# Side-chain replacements in a minibinder against ferric uptake regulation protein

The binder covers a mostly helical surface of the ferric uptake regulation protein from Betaproteobacteria, bordered by strands and offering a mix of hydrophobic and charged side chains. The binder is an 85-residue minibinder that meets this surface with its first and fourth helices.

Target sequence: MSTDRIELKDIGLKVTFPRLKILDVFRNSEQRHLSAEDVYRLLMNDGVEIGLATVYRVLTQFEQVDLLKRSQLGSSKAVYELNDGERNHGHIVCTQSGDVTEFYDPQIEKRLQKICEERGFTLSEHTITVFATPKA

Starting binder sequence: SSREERERLLFRVFDALYQVISAQRRRGASEEEIYREIMEMIERMLRETGDERLRRAYDEFERAVRRGDLSFDGIWDIFERVFRQ

Predicted complex (target, then binder):
């Protein structure tokens, strides 16, 4: 609770009840990747009544200040996670269960940086989503 | 239930709204361009679902844009209110 107040102030956001509670959800959840519906349902289950519009507003604000990262996983699912690595990481989506595993490979990062440089660009950010099945 | 179906559609709408706004902001689109893209997204979803609440939300959104009193934060409230009815 007090750690969340310090973090919000450090990134220049006013401390509000919805912001604290949503940040709590991400800090305390065993699932790292949460959809907006997951956040809403977790709050409701904890007896915290925050409207769906407010949840989306806070998630948007948190993404804008890089407190959260948003990933579009397929056509129908978007998920959010704490931006705690300060690096671009990818996601592997299990096609059988829908479970999400993150990965980071510096060789992929270096390759993307080189591709950009060779074409006159500096890599800013990237996303990688891999759809895979479990090994037998 | 009809209540659960209504909530699932609202979640789909909100996810789509967020995606449009985020994508357009990354490419530097103006507010007018973003609002136009939102209206097109709502029209597409209305064609796919036939849900009259999307028609009502579209009309409220369009009126708010014309009056110049819509913020991006206010967009969510329009849809939540319409879908609550």
């Amino acid at each position: 609770m007090s750690t969340d107040r310090i973090e919000l102030k450090d990134i220049g956001l006013k401390v509000t009840f919805p912001r604290l509670k949503i940040l709590d959800v991400f800090r305390n959840s065993e699932q790292r990747h949460l959809s907006a519906e997951d956040v809403y349902r977790l709050l409701m289950n904890d007896g915290v009544e925050i409207g769906l519009a407010t949840v989306y507003r806070v998630l948007t604000q948190f993404e804008q200040v890089d407190l959260l990262k948003r990933s579009q996983l397929g056509s129908s699912k978007a998920v959010y996670e704490l931006n705690d690595g300060e690096r671009n990481h990818g996601h592997i989506v299990c096609t059988q269960s829908g479970d999400v595993t993150e990965f980071y490979d510096p060789q992929i990062e270096k390759r993307l940086q080189k591709i950009c440089e060779e074409r006159g660009f500096t890599l800013s950010e990237h996303t990688i989503t891999v759809f895979a099945t479990p090994k037998a | 239930s009809s209540r659960e179906e209504r909530e699932r559609l609202l979640f789909r709408v909100f996810d789509a709204l967020y995606q449009v706004i985020s994508a357009q902001r990354r490419r530097g689109a103006s507010e007018e361009e973003i609002y136009r893209e939102i209206m097109e997204m709502i029209e597409r979803m209305l064609r796919e679902t036939g849900d009259e609440r999307l028609r009502r939300a579209y009309d409220e959104f369009e009126r708010a844009v014309r009056r110049g009193d819509l913020s991006f934060d206010g967009i969510w409230d329009i849809f939540e209110r319409v879908f609550r009815q």

All structures here are computed, and all outcomes come from evaluating their interfaces rather than from experiment. Each variant is made from and compared with the baseline, the best design up to that point.

## Tyr18 to Ile and Gln19 to Ser

Replacing Tyr18 with Ile and Gln19 with Ser in the binder's first helix increases predicted affinity. Tyr18 lies against target Thr60 and Arg70 and hydrogen bonds to target Glu63. Ile18 gives up that bond and rests against target Tyr56 and Arg70, while position 19 only grazes target Arg70 and Gln72 with either side chain.

A compact hydrophobic group beside the target's tyrosine ring may be worth more than the lost hydrogen bond, although neither replacement is tested alone. Both enter the baseline.

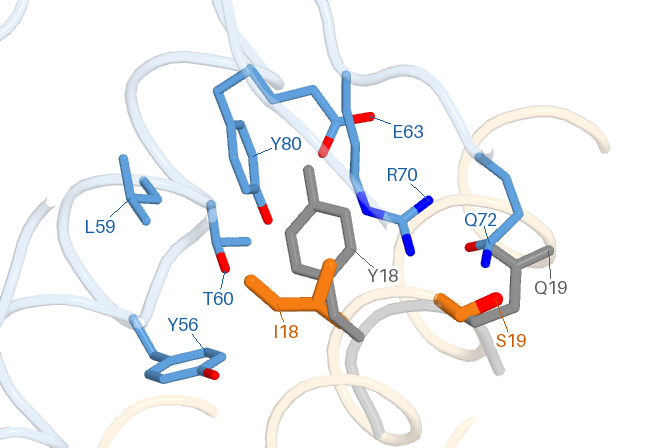
Tyr18 to Ile and Gln19 to Ser, with old side chains in gray, new ones in orange and target residues, including Tyr56, Thr60, Glu63 and Arg70, in blue. These views use one predicted model apiece and draw its polar contacts as dashes; some don't hold up in repeat predictions, and the text doesn't count them.

## Phe11 to Ile

With Phe11 changed to Ile, the modelled interface improves. The phenylalanine, on the first helix, contacts target Glu37, Leu52 and Tyr56. Isoleucine keeps Glu37 and Leu52 but no longer reaches Tyr56, and binder Glu7 gains a hydrogen bond to target Tyr40. The smaller side chain plausibly covers the leucine well enough while letting its neighbour one turn away settle against the target. Ile11 is carried forward.

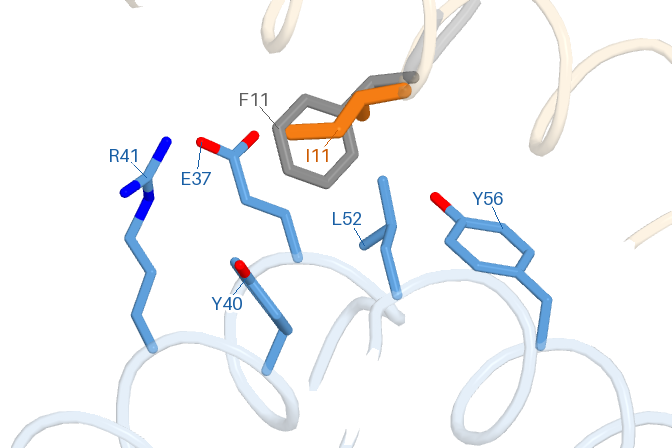
Phe11 to Ile, shown with target Glu37, Tyr40, Arg41, Leu52 and Tyr56.

## Leu17 to Ile and Ile75 to Leu

The variant combining Leu17 to Ile and Ile75 to Leu scores level with the baseline. These positions, on the first and fourth helices, make no lasting contact with the target before or after, and both replacements preserve size and hydrophobicity. A hydrogen bond appears between binder Asp73 and target Gln61, with no evident net benefit. Neither replacement is kept.

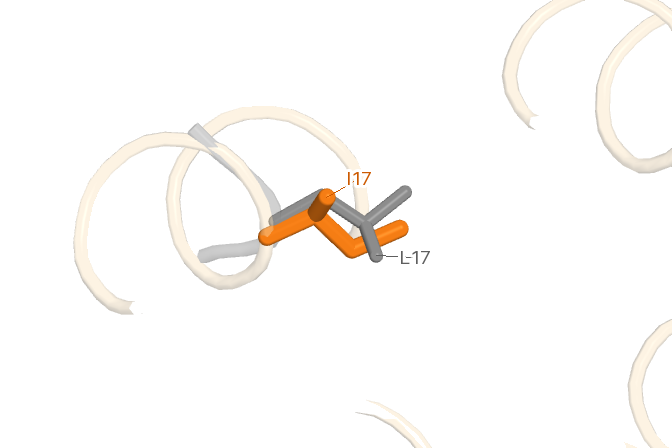
Leu17 to Ile, with no target residue near enough to be drawn.

## Ser71 to Thr

Changing Ser71 to Thr leaves predicted binding essentially unchanged. The residue sits in a binder loop, where neither side chain steadily engages the target, so the added methyl group probably has nothing to offer the interface. The baseline retains Ser71.

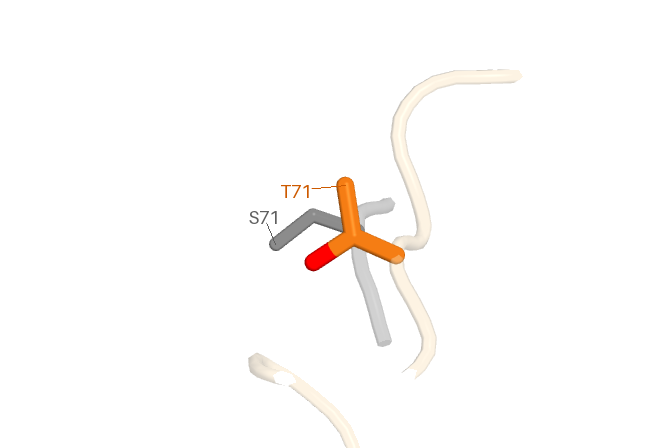
Ser71 to Thr, with no target residue within drawing distance.

## Asp15 to Ser and Ser19 to Asp

When Asp15 becomes Ser and Ser19 becomes Asp, predicted affinity decreases sharply. Asp15, on the first helix, both hydrogen bonds to target Tyr56 and lies against it, whereas the shorter serine scarcely reaches it. Asp19 turns a marginal contact with target Arg70 into a salt bridge.

The likeliest reading is that a new charge pair at the edge of the site cannot make up for a loosened hold on Tyr56, though Asp19 could carry a cost of its own. The variant is discarded.

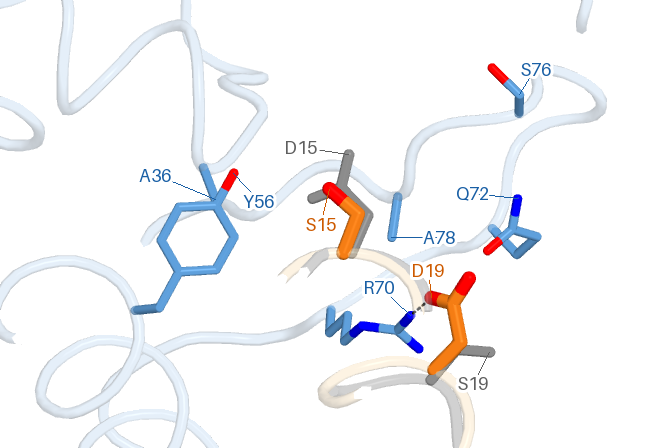
Asp15 to Ser and Ser19 to Asp, near target Tyr56, Arg70 and Gln72.

## Phe14 to Met and Asp73 to Asn

Phe14 to Met together with Asp73 to Asn makes predicted binding weaker. The Phe14 ring spans target Leu52, Ala53 and Tyr56, and methionine loses the leucine. On the fourth helix, Asn73 keeps the aspartate's packing and backbone hydrogen bond with target Arg57 but has no negative charge to complement it. Thinner hydrophobic coverage, reduced electrostatic attraction or both could be responsible. The baseline stays as it is.

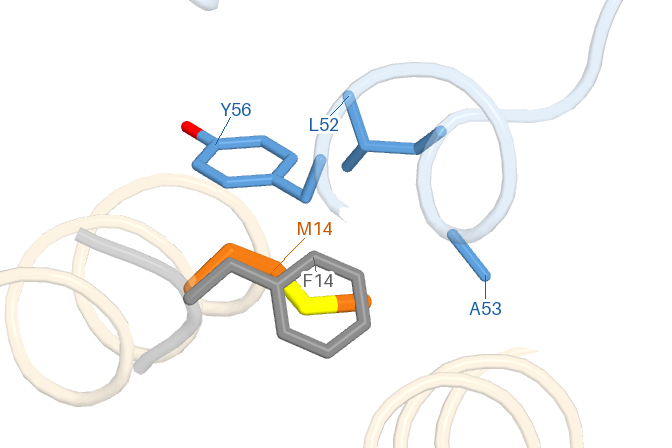
Phe14 to Met, beside target Leu52, Ala53 and Tyr56.

## Tyr35 to Phe

Replacing Tyr35 with Phe has no appreciable effect on predicted affinity. The position is on the binder's second helix and has no stable target contact, with or without the hydroxyl. Elsewhere, binder Glu7 settles against target Tyr40 and binder Ser22 gains a hydrogen bond to target Arg70, so added contacts need not mean a better design. The replacement is not adopted here.

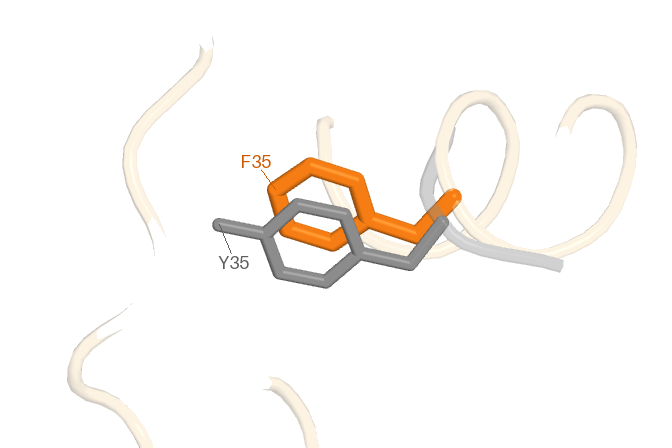
Tyr35 to Phe, with no target residue close enough to appear.

## Glu7 to Leu, Ile11 to Lys, Asp15 to Leu and Asp77 to Ala

A variant carrying Glu7 to Leu, Ile11 to Lys, Asp15 to Leu and Asp77 to Ala scores far below the baseline. It cannot be placed reliably on the target, so only the old contacts are informative. Binder Glu7 hydrogen bonds to target Tyr40 and pairs with target Arg41, Asp15 holds target Tyr56, and Asp77 forms a salt bridge with target Arg57.

These carboxylates all disappear, and a positive charge replaces the isoleucine that covers target Leu52 and Glu37. The binder probably loses much of its chemical match to the site, but no single replacement can be blamed. None is retained.

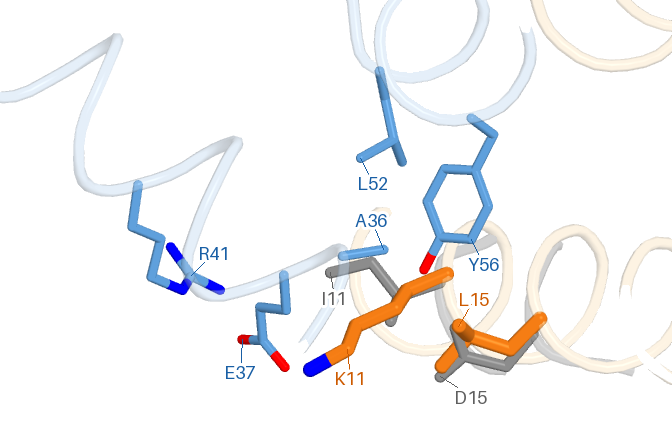
Ile11 to Lys and Asp15 to Leu, with the variant laid onto the baseline pose near target Glu37, Arg41, Leu52 and Tyr56.

## Glu7 to Phe and Asp73 to Asn

With Glu7 changed to Phe and Asp73 to Asn, the modelled interface deteriorates. Phe7 leans on target Tyr40 but cannot reproduce the glutamate's hydrogen bond to it or the salt bridge with target Arg41. Asn73 stays against target Arg57, here without the backbone hydrogen bond. Binder Asp15 also loses its packing with target Tyr56, and binder Ser22 its hydrogen bond to target Glu63.

Each replacement removes a negative charge next to a target arginine, which may explain the decline. Both are dropped.

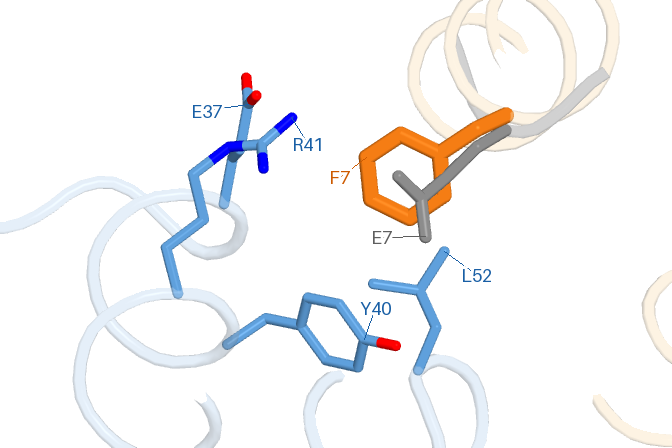
Glu7 to Phe, shown with target Glu37, Tyr40, Arg41 and Leu52.

## Asp15 to Ala, Ile18 to Phe, Asp73 to Asn and Asp77 to Asn

Combining Asp15 to Ala, Ile18 to Phe, Asp73 to Asn and Asp77 to Asn gives much weaker predicted binding, and no dependable arrangement of the complex emerges. Alanine cannot supply the hydrogen bond to target Tyr56, and the asparagines neutralize the acidic pair facing target Arg57. Phenylalanine adds bulk where Ile18, in this baseline, touches target Thr60. Lost polar interactions are a reasonable explanation, although the effects cannot be separated. The baseline is unchanged.

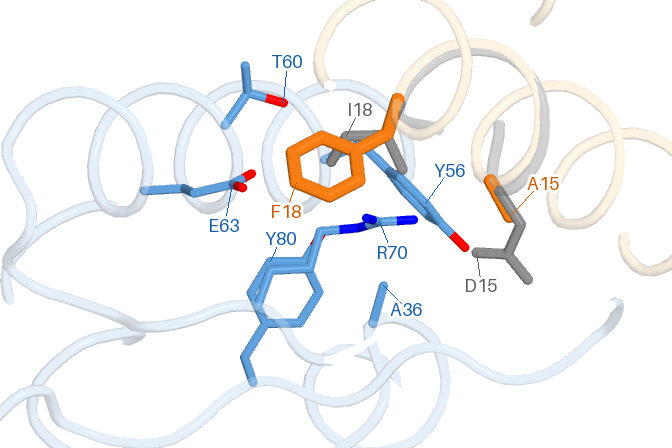
Asp15 to Ala and Ile18 to Phe, superimposed on the baseline pose near target Tyr56, Thr60, Glu63 and Arg70.

## Glu7 to Arg and Glu80 to Phe

After Glu7 is replaced with Arg and Glu80 with Phe, predicted affinity decreases greatly, and the binder's position becomes uncertain. In the baseline, Glu80 on the fourth helix hydrogen bonds to the backbone of target Leu52 and Ala53. These residues begin a helix, where free amide groups typically welcome a carboxylate, and a phenyl ring cannot fill that role. Arg7, meanwhile, would put a like charge where Glu7 pairs with target Arg41. Either change could be damaging, and neither is kept.

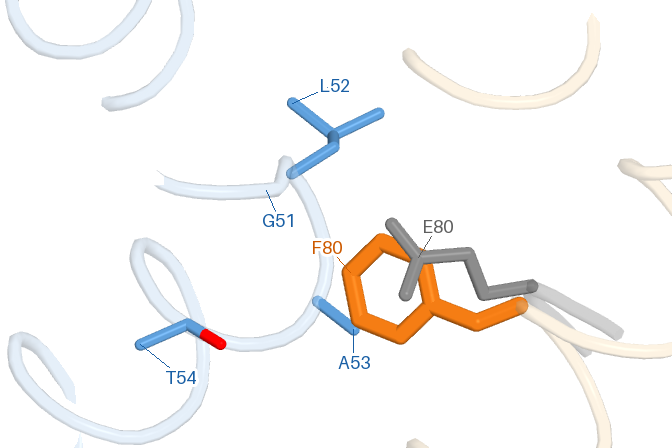
Glu80 to Phe, laid onto the baseline pose beside target Gly51, Leu52, Ala53 and Thr54.

## Asp73 to Phe

The single replacement of Asp73 with Phe scores far below the baseline. Asp73 lies against target Arg57 and hydrogen bonds to it through its own backbone, while the variant has no trustworthy placement from which to read contacts. The variants pairing Asn73 with one other replacement also lose the charge but suffer less, which suggests that the ring's bulk or hydrophobicity adds a further penalty. Asp73 remains.

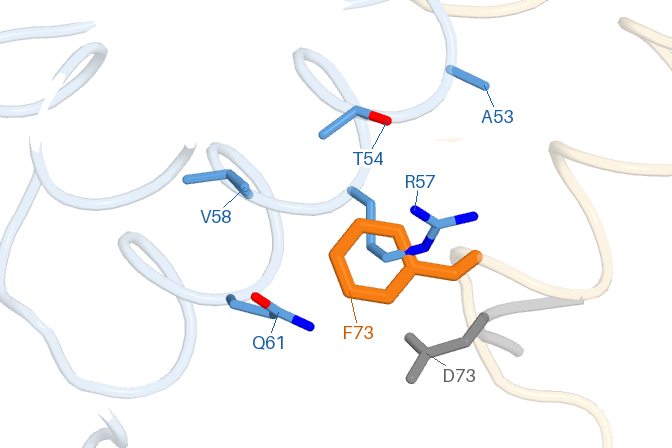
Asp73 to Phe, overlaid on the baseline pose near target Ala53, Thr54, Arg57 and Gln61.

## Asp15 to Leu and Ser19 to Arg

With Asp15 to Leu and Ser19 to Arg, predicted binding is much weaker, and the complex is not modelled with confidence. Leucine is close to aspartate in size but cannot hydrogen bond to target Tyr56. Arginine would bring a long, positive side chain to a spot where serine only skims target Arg70 and Gln72. The missing bond and charge repulsion are both plausible causes. The variant is set aside.

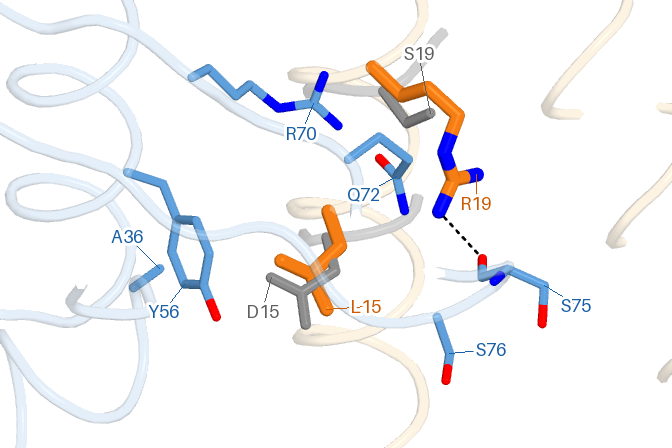
Asp15 to Leu and Ser19 to Arg, shown with target Tyr56, Arg70 and Gln72.

## Ser2 to Pro, Ala23 to Glu, Tyr35 to Phe and Met41 to Leu

A variant carrying Ser2 to Pro, Ala23 to Glu, Tyr35 to Phe and Met41 to Leu scores above the baseline. None of these positions, spread over the first and second helices, holds a persistent contact with the target before or after. Binder Ser22 gains packing against target Arg70, while binder Asp73 loses its backbone hydrogen bond to target Arg57.

The contacts do not explain the gain. Tyr35 to Phe is neutral alone, so the other replacements or the combination may act indirectly through the binder's fold. All four join the baseline.

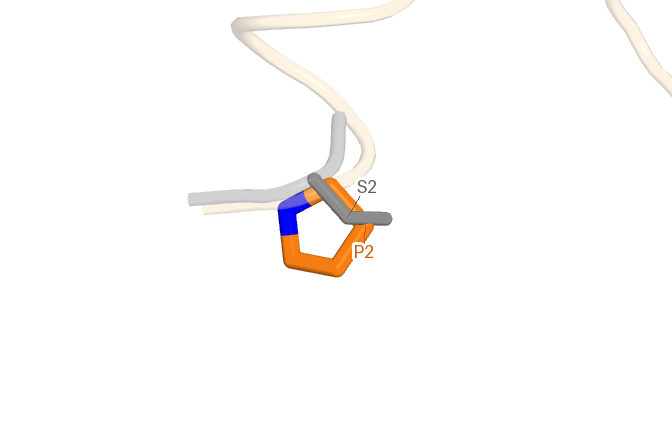
Ser2 to Pro, with no target residue near enough to be shown.

## Glu37 to Ala and Phe72 to Ile

Changing binder Glu37 to Ala and Phe72 to Ile leaves predicted affinity about where it is. The old and new side chains, on the second and fourth helices, all lack sustained contact with the target. This probably explains the tolerance, even though position 72 is next in sequence to the interface residue Asp73. Neither replacement is carried forward.

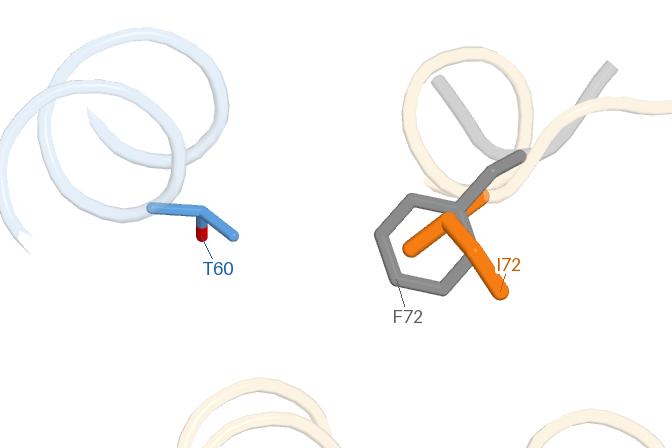
Phe72 to Ile, shown with target Thr60.

## Asp15 to Gly and Ser19 to Asp

When Asp15 becomes Gly and Ser19 becomes Asp, the modelled interface deteriorates severely. Glycine loses the hydrogen bond and nearly all contact with target Tyr56, and it may also destabilize the helix. Ser19, which in this baseline hydrogen bonds to target Gln72, gives way to an aspartate that pairs with target Arg70. Binder Ile18 also gains contact with target Thr60. As in the Ser15 variant, the additions apparently fail to compensate for losing Asp15, and the baseline stands.

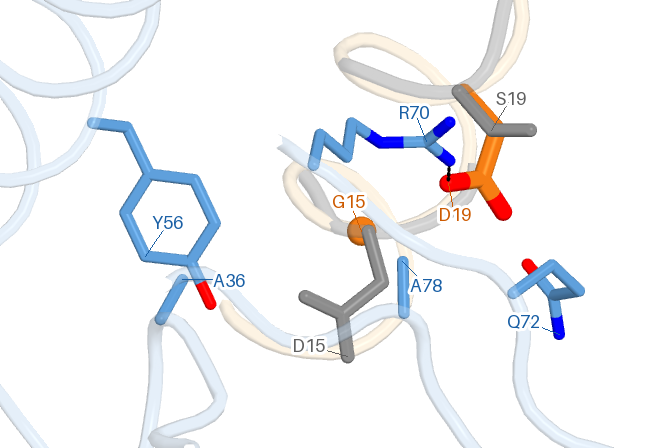
Asp15 to Gly and Ser19 to Asp, near target Tyr56, Arg70 and Gln72.

## Phe14 to Val and Glu80 to Trp

Replacing Phe14 with Val and Glu80 with Trp causes a large decrease in predicted affinity, and the binder adopts a different pose. Both original residues engage target Leu52 and Ala53, Phe14 through packing and Glu80 through hydrogen bonds to their backbone. In the new pose, Val14 only brushes target Leu23 and Leu67, while Trp80 lies among target Leu23, Arg27, Leu67, Leu82 and Asp84. These contacts more likely reflect loss of the original site than a useful alternative. Neither replacement is kept.

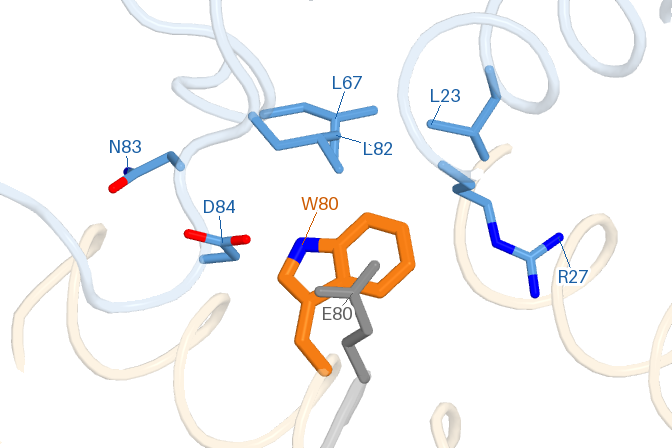
Glu80 to Trp, with the old binder laid onto the new pose near target Leu23, Arg27, Leu67, Leu82 and Asp84.

## The resulting design

The best design overall carries Ser2 to Pro, Phe11 to Ile, Tyr18 to Ile, Gln19 to Ser, Ala23 to Glu, Tyr35 to Phe and Met41 to Leu. It scores far above the starting design, and its interface is predicted with confidence.

Final binder sequence: SPREERERLLIRVFDALISVISEQRRRGASEEEIFREIMELIERMLRETGDERLRRAYDEFERAVRRGDLSFDGIWDIFERVFRQ

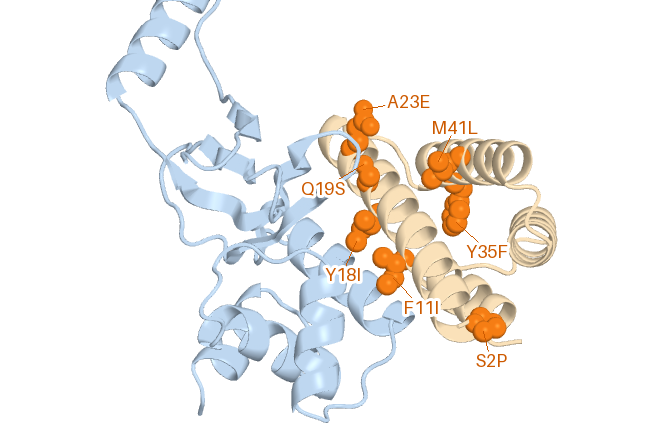
The whole final complex, with the target in pale blue, the binder in pale orange and side chains that differ from the start as orange spheres.

## What this target wants from a binder

The predictions favor hydrophobic coverage of target Leu52, Ala53 and Tyr56. The binder supplies it with aromatic Phe14 and Trp76 and aliphatic Leu10, Ile11 and Ile18, although Leu10 and Trp76 are never varied. Isoleucine is preferred to phenylalanine at position 11, and Ile18 is favored in combination with a small, polar Ser19.

Around this patch, the predictions favor acidic binder residues: Glu7 for target Tyr40 and Arg41, Asp15 for target Tyr56, Asp73 and Asp77 for target Arg57, and Glu80 for the backbone of target Leu52 and Ala53. Every variant that removes any of them scores lower, though only position 73 is tested alone. At the rim, binder Ser19, Ser22 and Arg25 add hydrogen bonds to target Gln72, Glu63 and Gln64, respectively.

The predictions disfavor neutralizing or reversing those acidic charges, placing an aromatic ring at position 73 and, on evidence from combined replacements, shrinking Phe14 or putting a large ring at position 80. Trading Asp15 for a salt bridge to target Arg70 is also expected to weaken binding considerably.